The target is a DUF3168 domain-containing protein from Sphingomonadaceae.

Target sequence: MSGADVVTGSDIIGALLRGYEPLTRFVPSDRIKAGRLGTTPLPALVITMISSVDRQTLKRGRMVRRTDRISVTVRAESHRDRKFAIRLIRLACADRTGRIAGAERVSVLTAGKGPEVDGPADSFEQAQDFKVSFDEPAF

Starting nanobody, numbered sequentially along the chain: QVQLVESGGGLVQPRGSLRLSCAASGFTDDDYLLSWYRQAPGKEREMVSTIFRGGTVKNYSDSVKGRFTISRDNAKNTVYLHMNSLKPEDTAVYYCNAITLYNDPWGQGTQVTVSS

Co-folded model of the target and the binder:
């Protein structure tokens, strides 16, 4: 028996980011990472799962409603690059619905922005958070 | 609304050089992402190079790295594509496209032909 492949909010956000050509022209797909950036050339994005919550329904069924809080952090060489990247991230992900990355009944809402902070080597960082809700198999 | 006009195309010999221009009108101070695309006969349109007016980002497709250079003159709202070491496979209609706060316009295209 193979292990179950579980779609996460990070997978959904990653698919939306890589599928939005205006963003990938600005931040090439190979600079959109899960977890860590390392020595990735800038501008770059890192996708981080912050939390995950399941919500039981009143109806008997084989699906639960899952909501993941996902943070997309931009690291950029300038203030304006960071700001434009945040705008493109929002355009790629906000208010998207449907079947995404194999997950059903996806709904993506913005969930706030983090502070503008300094990153390594005088880089410019900021996170855009999303709440990603979708149906997950209960079993 | 932003409008784009390309110019500078023409017939050039292999290993020659050419400079394309993309002039933007309709606003002057908004940040925008401007990209050069090309479409060869029988092929899909492909991205060649992109530049962000408001910052430092420049990107190139692998097929043109080291041969093409994208640059801008913000005072003229113009982006240039400097094409060097041209090859027959660079023959295409070259288009510029912008991503702005208001619209995402395309230019009408300019023909580049590389042949002996």
């Amino acid at each position: 028996m193979s292990g179950a492949d579980v779609v996460t909010g990070s997978d959904i956000i990653g698919a939306l980011l890589r599928g939005y050509e205006p963003l990938t022209r600005f931040v090439p797909s190979d600079r959109i990472k899960a977890g860590r950036l390392g020595t990735t050339p800038l501008p770059a994005l890192v996708i981080t799962m912050i939390s995950s919550v399941d919500r039981q329904t009143l109806k008997r069924g084989r699906m639960v409603r899952r909501t993941d809080r996902i943070s997309v952090t931009v690291r950029a060489e300038s203030h304006r690059d960071r700001k434009f990247a945040i705008r493109l991230i929002r355009l790629a992900c906000a208010d998207r619905t449907g079947r995404i990355a194999g997950a059903e009944r996806v709904s993506v809402l913005t969930a706030g922005k983090g502070p503008e902070v300094d990153g390594p080597a005088d880089s410019f960082e900021q996170a855009q958070d999303f709440k990603v809700s979708f149906d997950e198999p209960a079993f | 609304q932003v409008q784009l006009v390309e110019s500078g195309g023409g017939l050039v010999q292999p290993r020659g050089s050419l400079r394309l221009s993309c002039a933007a009108s309709g606003f002057t101070d908004d940040d925008y992402l401007l990209s050069w695309y090309r479409q060869a006969p029988g092929k899909e349109r492909e991205m060649v190079s992109t530049i962000f007016r408001g910052g430092t980002v420049k990107n190139y497709s692998d097929s043109v790295k080291g041969r093409f250079t994208i640059s801008r003159d913000n005072a003229k709202n113009t982006v240039y594509l400097h094409m060097n070491s041209l090859k027959p496979e660079d023959t295409a209609v070259y288009y510029c496209n912008a991503i702005t706060l208001y619209n995402d316009p395309w230019g009408q295209g300019t023909q580049v032909t590389v042949s002996s």

All structures and binding effects described here come from computation rather than measurement.

The first candidate, D31E/F52P, is predicted to compromise binding severely relative to the starting design. In that design, the binder's Asp31 in CDR1 forms a salt bridge with target Arg80, and its Phe52 in CDR2 rests against target Phe26, Arg80, Asp81 and Phe84. The variant has no reliable pose. Glutamate keeps the charge, but proline removes the aromatic ring and constrains the backbone, making it the likelier cause.

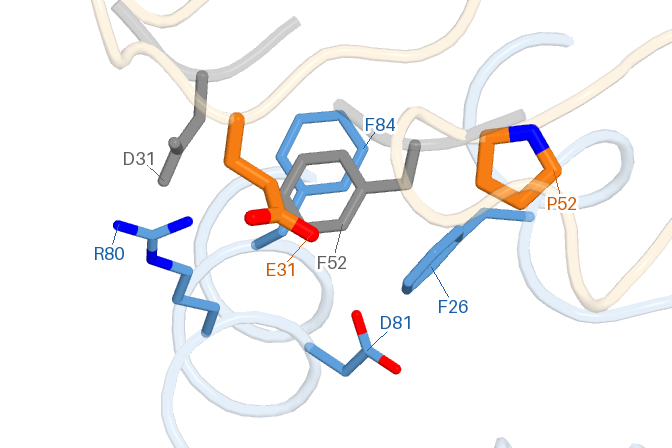
F52P and D31E near target Phe26, Arg80, Asp81 and Phe84, with old side chains gray, new ones orange and target residues blue. Here and below, any dashes link polar atoms that lie close in one sampled model; some don't hold up in repeat predictions, and the text doesn't count them.

In the S35L/F52I/V57I/I99L variant, predicted recognition of the target is far poorer than in the best design so far, still the starting sequence. The original Ser35 in CDR1 hydrogen-bonds to target Arg25, Val57 in CDR2 lies against target Phe26, Pro43 and Asp81, and Ile99 in CDR3 touches target Pro22 and Arg25. No convincing complex emerges. The replacements at 57 and 99 are conservative, so suspicion falls on the lost hydroxyl at 35 and ring at 52.

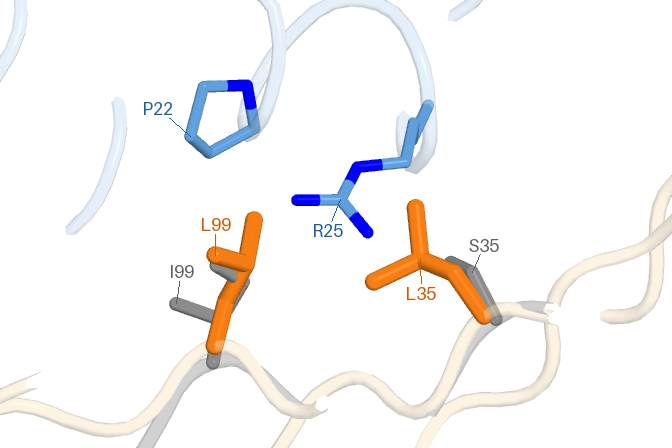
I99L and S35L, overlaid on the earlier pose, with target Pro22 and Arg25.

The N59L variant is expected to engage the target less strongly than the starting design. The binder's Asn59, in CDR2, hydrogen-bonds to the backbone of target Arg25 and Phe26 and touches Pro28. Leucine cannot make those bonds, and it lies against target Glu21, Pro22 and Arg25 in a different pose. The amide therefore seems to help position the binder.

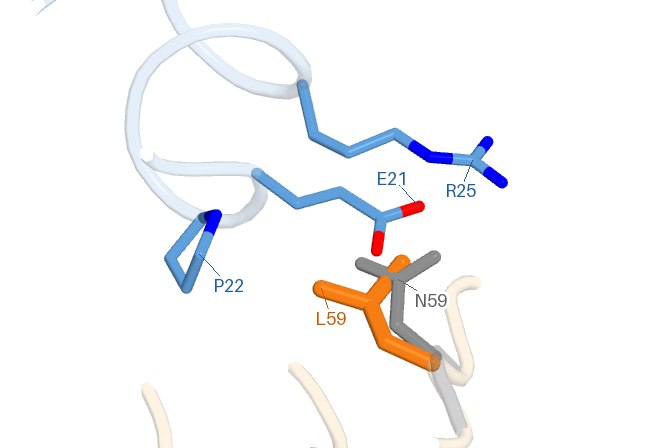
N59L with target Glu21, Pro22 and Arg25, the old binder overlaid on the new pose.

Next, T56N amounts to a large predicted loss for binding. The binder's Thr56, in CDR2, hydrogen-bonds to target Asp81 through both side chain and backbone. With asparagine, the complex cannot be modelled with confidence. Polarity alone is apparently insufficient, and the site may need the short reach and branched shape of threonine.

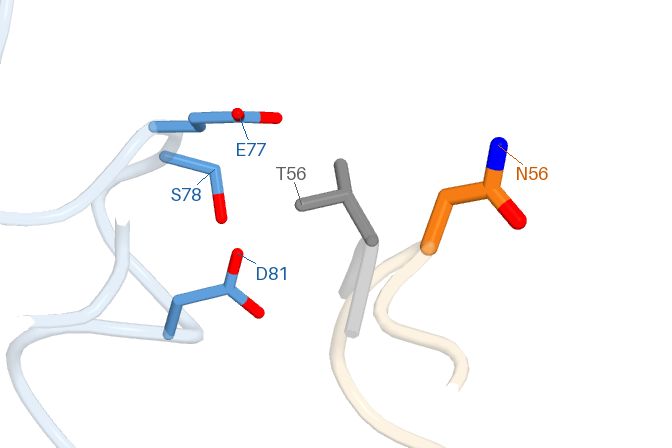
T56N, overlaid on the earlier pose, with target Glu77, Ser78 and Asp81.

In the calculations, S35A appears to weaken binding greatly. The replacement removes only the hydroxyl that accepts a hydrogen bond from target Arg25, yet no dependable pose remains. Since alanine adds no bulk, the missing bond is a better explanation than crowding.

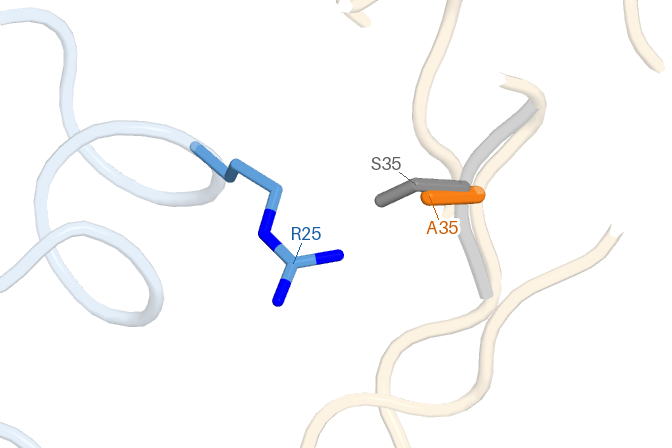
S35A, overlaid on the earlier pose, with target Arg25.

With S35W/G55R, modelled recognition is much poorer than in the starting design. Tryptophan puts a large ring in place of the hydroxyl serving target Arg25, while arginine replaces a CDR2 glycine that only grazes target Ser78 and Asp81. The binder finds no credible placement. Either replacement could crowd the interface, and losing Ser35 has already proved costly alone.

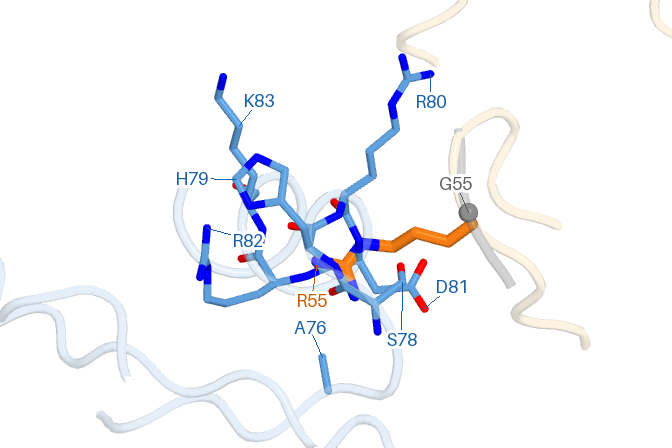
G55R, overlaid on the earlier pose, with target Ser78, Arg80, Asp81 and their neighbors.

The T56Y/N97Q variant is predicted to hold the target far less strongly than the starting design. It alters both Thr56, the partner of target Asp81, and Asn97 in CDR3, which hydrogen-bonds to target Arg25. Its pose is uncertain. Both new side chains can form hydrogen bonds, but they are longer and may overshoot their partners.

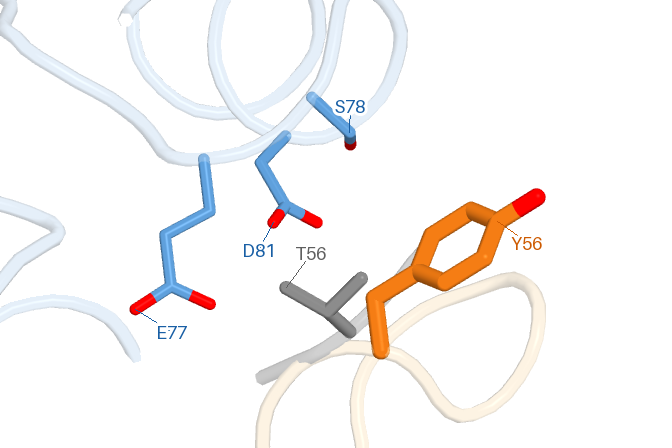
T56Y, overlaid on the earlier pose, with target Glu77, Ser78 and Asp81.

The CDR3 pair T100D/L101F is a computed gain for binding and becomes the best design so far. Leu101 touches only target Arg87, whereas Phe101 spreads across target Phe84, Arg87, Leu88 and Leu91, a largely nonpolar helical surface well suited to a broad ring. Thr100 merely brushes target Arg87, and Asp100 has no lasting contact. The ring is the more evident explanation, although the two replacements are not tested separately.

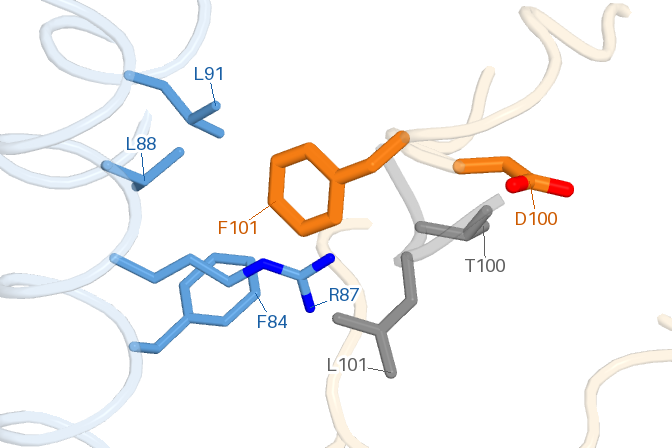
L101F and T100D with target Phe84, Arg87, Leu88 and Leu91.

On this new background, T50S is predicted to compromise binding. The binder's Thr50, in CDR2, lies against target Arg25, and serine trades that packing for a hydrogen bond to the arginine's backbone. The binder's Leu33 gains contact with the same arginine, while Ser35 loses its hydrogen bond to it. The threonine methyl group may help seat this target side chain, and Thr50 stays.

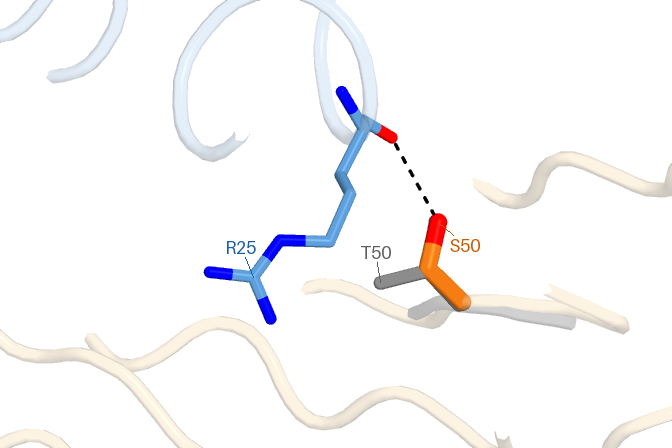
T50S with target Arg25.

In the F52I variant, predicted recognition falls far below that of the best design so far. This candidate isolates the loss of the ring that meets target Phe26, Arg80, Asp81 and Phe84, and it yields no trustworthy pose. Isoleucine is also hydrophobic, so the site probably calls for a flat aromatic face in particular.

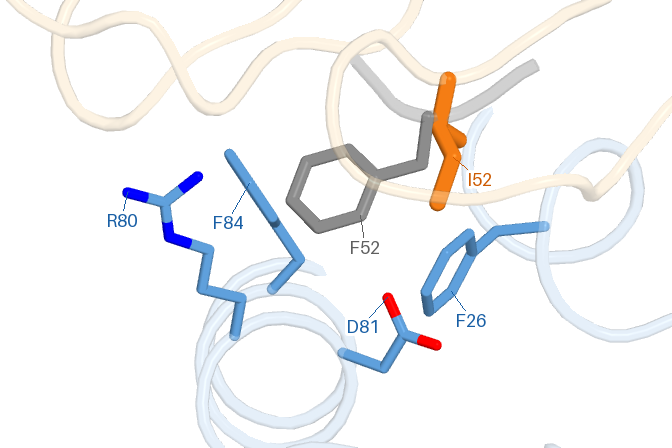
F52I with target Phe26, Arg80, Asp81 and Phe84.

The I99K variant is expected to engage the target more strongly than the best design so far, and it is carried forward. Ile99 contacts target Pro22 and Arg25, while Lys99 keeps only Pro22. Lysine can pack with its hydrocarbon stem and leave its charge in water, but no new salt bridge appears, and the contacts do not explain the gain.

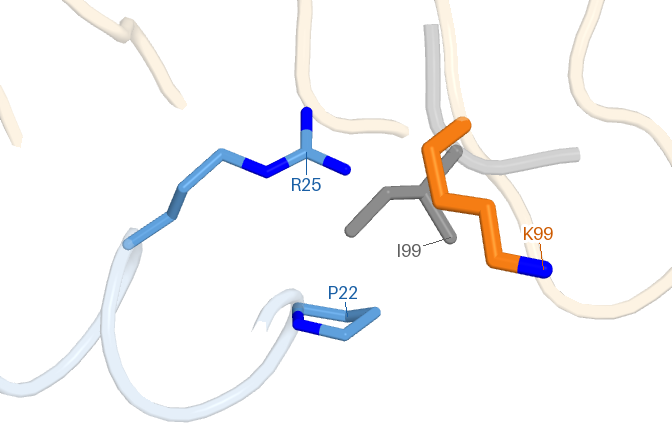
I99K with target Pro22 and Arg25.

V57T makes essentially no difference to predicted binding and is not adopted here. Threonine, similar in shape to valine, preserves the packing on target Phe26 and Pro43 and adds side-chain and backbone hydrogen bonds to Asp81. Elsewhere, the binder's Leu33 gains contact with target Arg25 and its framework Met47 loses it. The new bonds may only repay the cost of taking polar groups out of water.

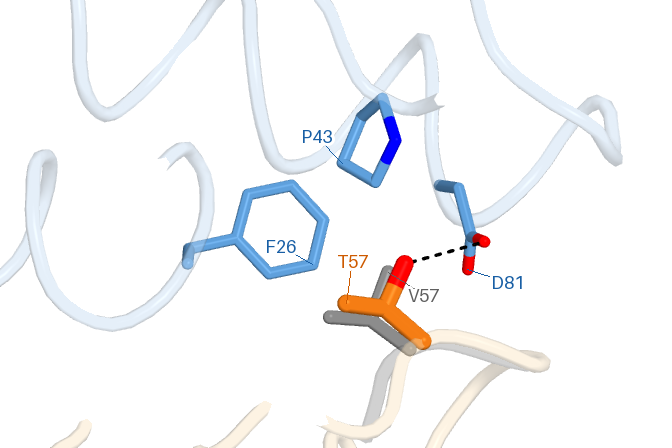
V57T with target Phe26, Pro43 and Asp81.

According to the model, K99L/D100S/F101L/D104N appears to impair binding. Leu99 still touches target Pro22, and binder positions 100 and 104 have no persistent contact before or after. Leu101, however, keeps only target Arg87, giving up Phe84 and Leu91. In CDR1, Asp30 loses a salt bridge to target Arg80 while Asp31 gains one to Arg87. The result fits a preference for Phe101, although the favorable Lys99 is removed too.

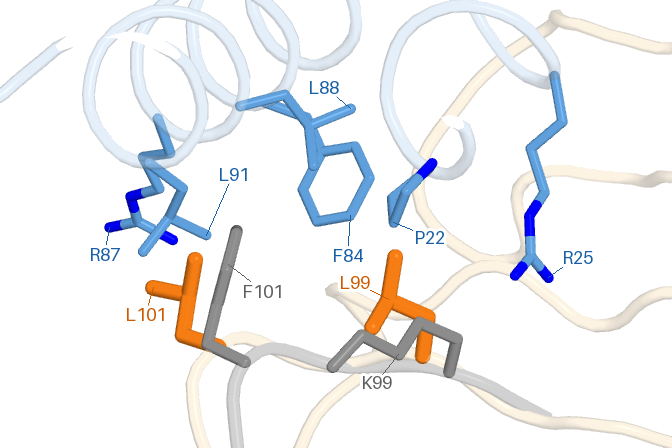
F101L and K99L with target Pro22, Arg25, Phe84, Arg87, Leu88 and Leu91.

For D31S/F52W/N97S/Y102Q, computed recognition is far poorer than in the best design so far. The replacements remove Asp31's salt bridge to target Arg80, enlarge the ring beside target Phe26 and Phe84, and shorten Asn97, a partner of target Arg25. The binder's Tyr102, in CDR3, makes only glancing contact with target Arg87. With no reliable pose and several important contacts disturbed together, the cause cannot be assigned.

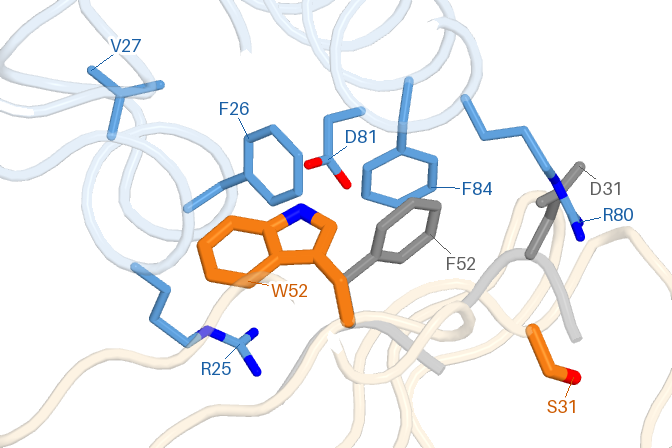
F52W and D31S, overlaid on the earlier pose, with target Arg25, Phe26, Arg80, Asp81 and Phe84.

The T50S variant, now made with Lys99 present, is predicted to engage the target much less strongly than the best design so far. Serine again exchanges packing on target Arg25 for a bond to its backbone, and the binder's Leu33 again picks up contact with it. This time Ser35 is not seen to lose its bond, so the missing methyl packing is the likelier common cause. The contacts do not explain the larger penalty.

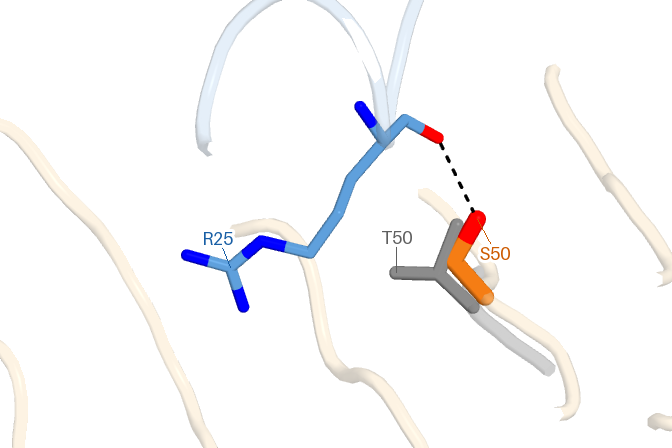
T50S in the Lys99 background, with target Arg25.

Taken together, F52Y/R53M/V57T/N103R is a predicted gain for binding and becomes the best design so far. Tyr52 retains the aromatic contacts with target Phe26, Asp81 and Phe84 and both packs against and hydrogen-bonds to Arg80. Thr57 bonds to target Asp81, and the binder's Thr56 gains a bond to target Glu77. Positions 53 in CDR2 and 103 in CDR3 make no sustained contact with either old or new side chains. Because V57T alone was neutral, tyrosine is a plausible contributor, but its effect is not isolated.

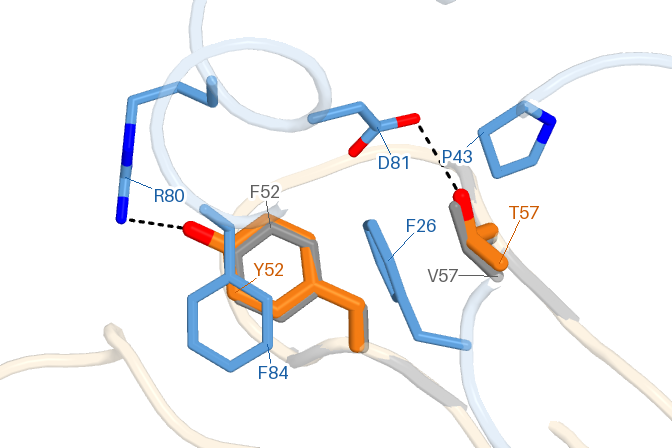
F52Y and V57T with target Phe26, Pro43, Arg80, Asp81 and Phe84.

In the calculations, S35L/G54R appears to compromise binding heavily, and it is set aside. Leucine cannot reproduce Ser35's hydrogen bond to target Arg25. Gly54, in CDR2, bonds through its backbone to target Arg80, and arginine there could strain the loop and bring like charges together. No dependable pose is found, and the loss of Ser35 might suffice to explain that.

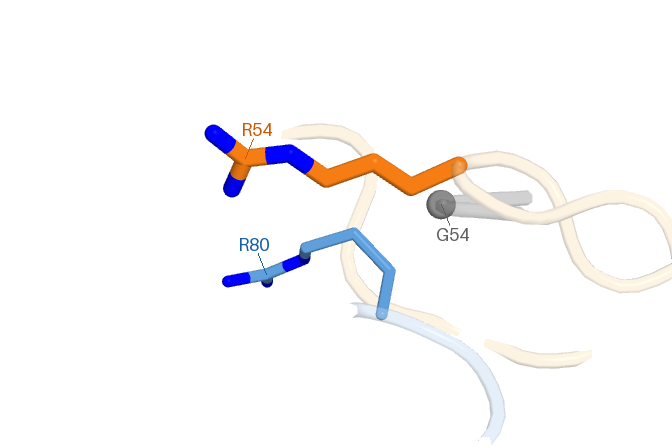
G54R with target Arg80.

In the Y52W/G55R/T56R/N59I variant, predicted recognition is far poorer than in the best design so far. This remodelling of CDR2 removes Tyr52's hydroxyl bond to target Arg80, Thr56's side-chain bonding to target Glu77 and Asp81, and Asn59's bonds to the target backbone, while adding bulk at Gly55. The complex cannot be placed confidently. Even beside acidic target residues, the added arginines do not appear to make up for these losses.

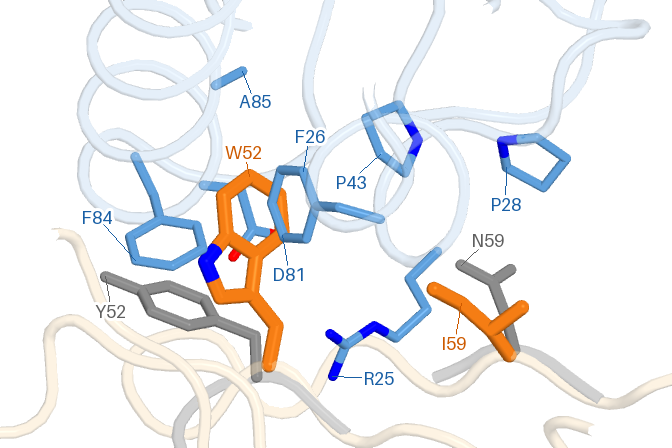
Y52W and N59I, overlaid on the earlier pose, with target Arg25, Phe26, Pro28, Asp81 and Phe84.

The best design overall carries F52Y/R53M/V57T/I99K/T100D/L101F/N103R. It has a confidently modelled interface and is predicted to bind far better than the starting design.

Final sequence: QVQLVESGGGLVQPRGSLRLSCAASGFTDDDYLLSWYRQAPGKEREMVSTIYMGGTTKNYSDSVKGRFTISRDNAKNTVYLHMNSLKPEDTAVYYCNAKDFYRDPWGQGTQVTVSS

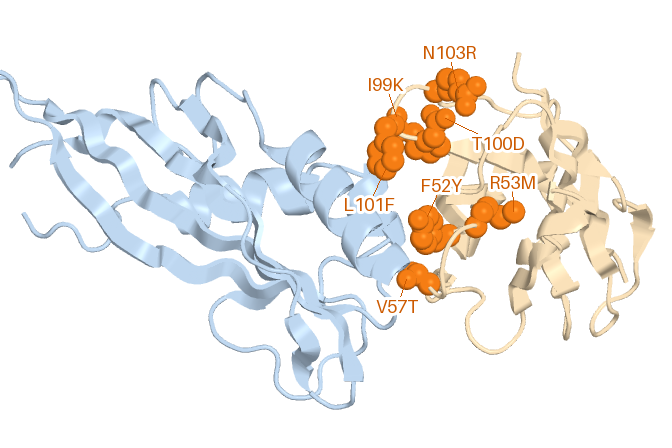
The final complex, with the target pale blue, the binder pale orange and side chains that differ from the start as orange spheres.

For this target, the predictions favor closely fitted polar groups combined with aromatic packing. Target Arg25 is held by the binder's Ser35, Asn97 and framework Tyr37 through hydrogen bonds and by Thr50 through packing, while Asn59 bonds to the adjoining target backbone. Around target Arg80 and Asp81, the favored arrangement has aspartates at binder positions 30 and 31, glycine at 54 and threonine at 56, with valine or threonine at 57. Position 52 suits phenylalanine or tyrosine, which joins Leu33 against target Phe26 and Phe84. Phenylalanine at 101 covers target Phe84, Arg87, Leu88 and Leu91, and lysine is preferred to isoleucine at 99.

The predictions disfavor removing the hydroxyl at 35, the methyl at 50, the ring at 52 or the amide at 59, as well as replacing Thr56. Tryptophan at 52 and arginine at 54 or 55 also look risky, although they are tested only alongside other replacements.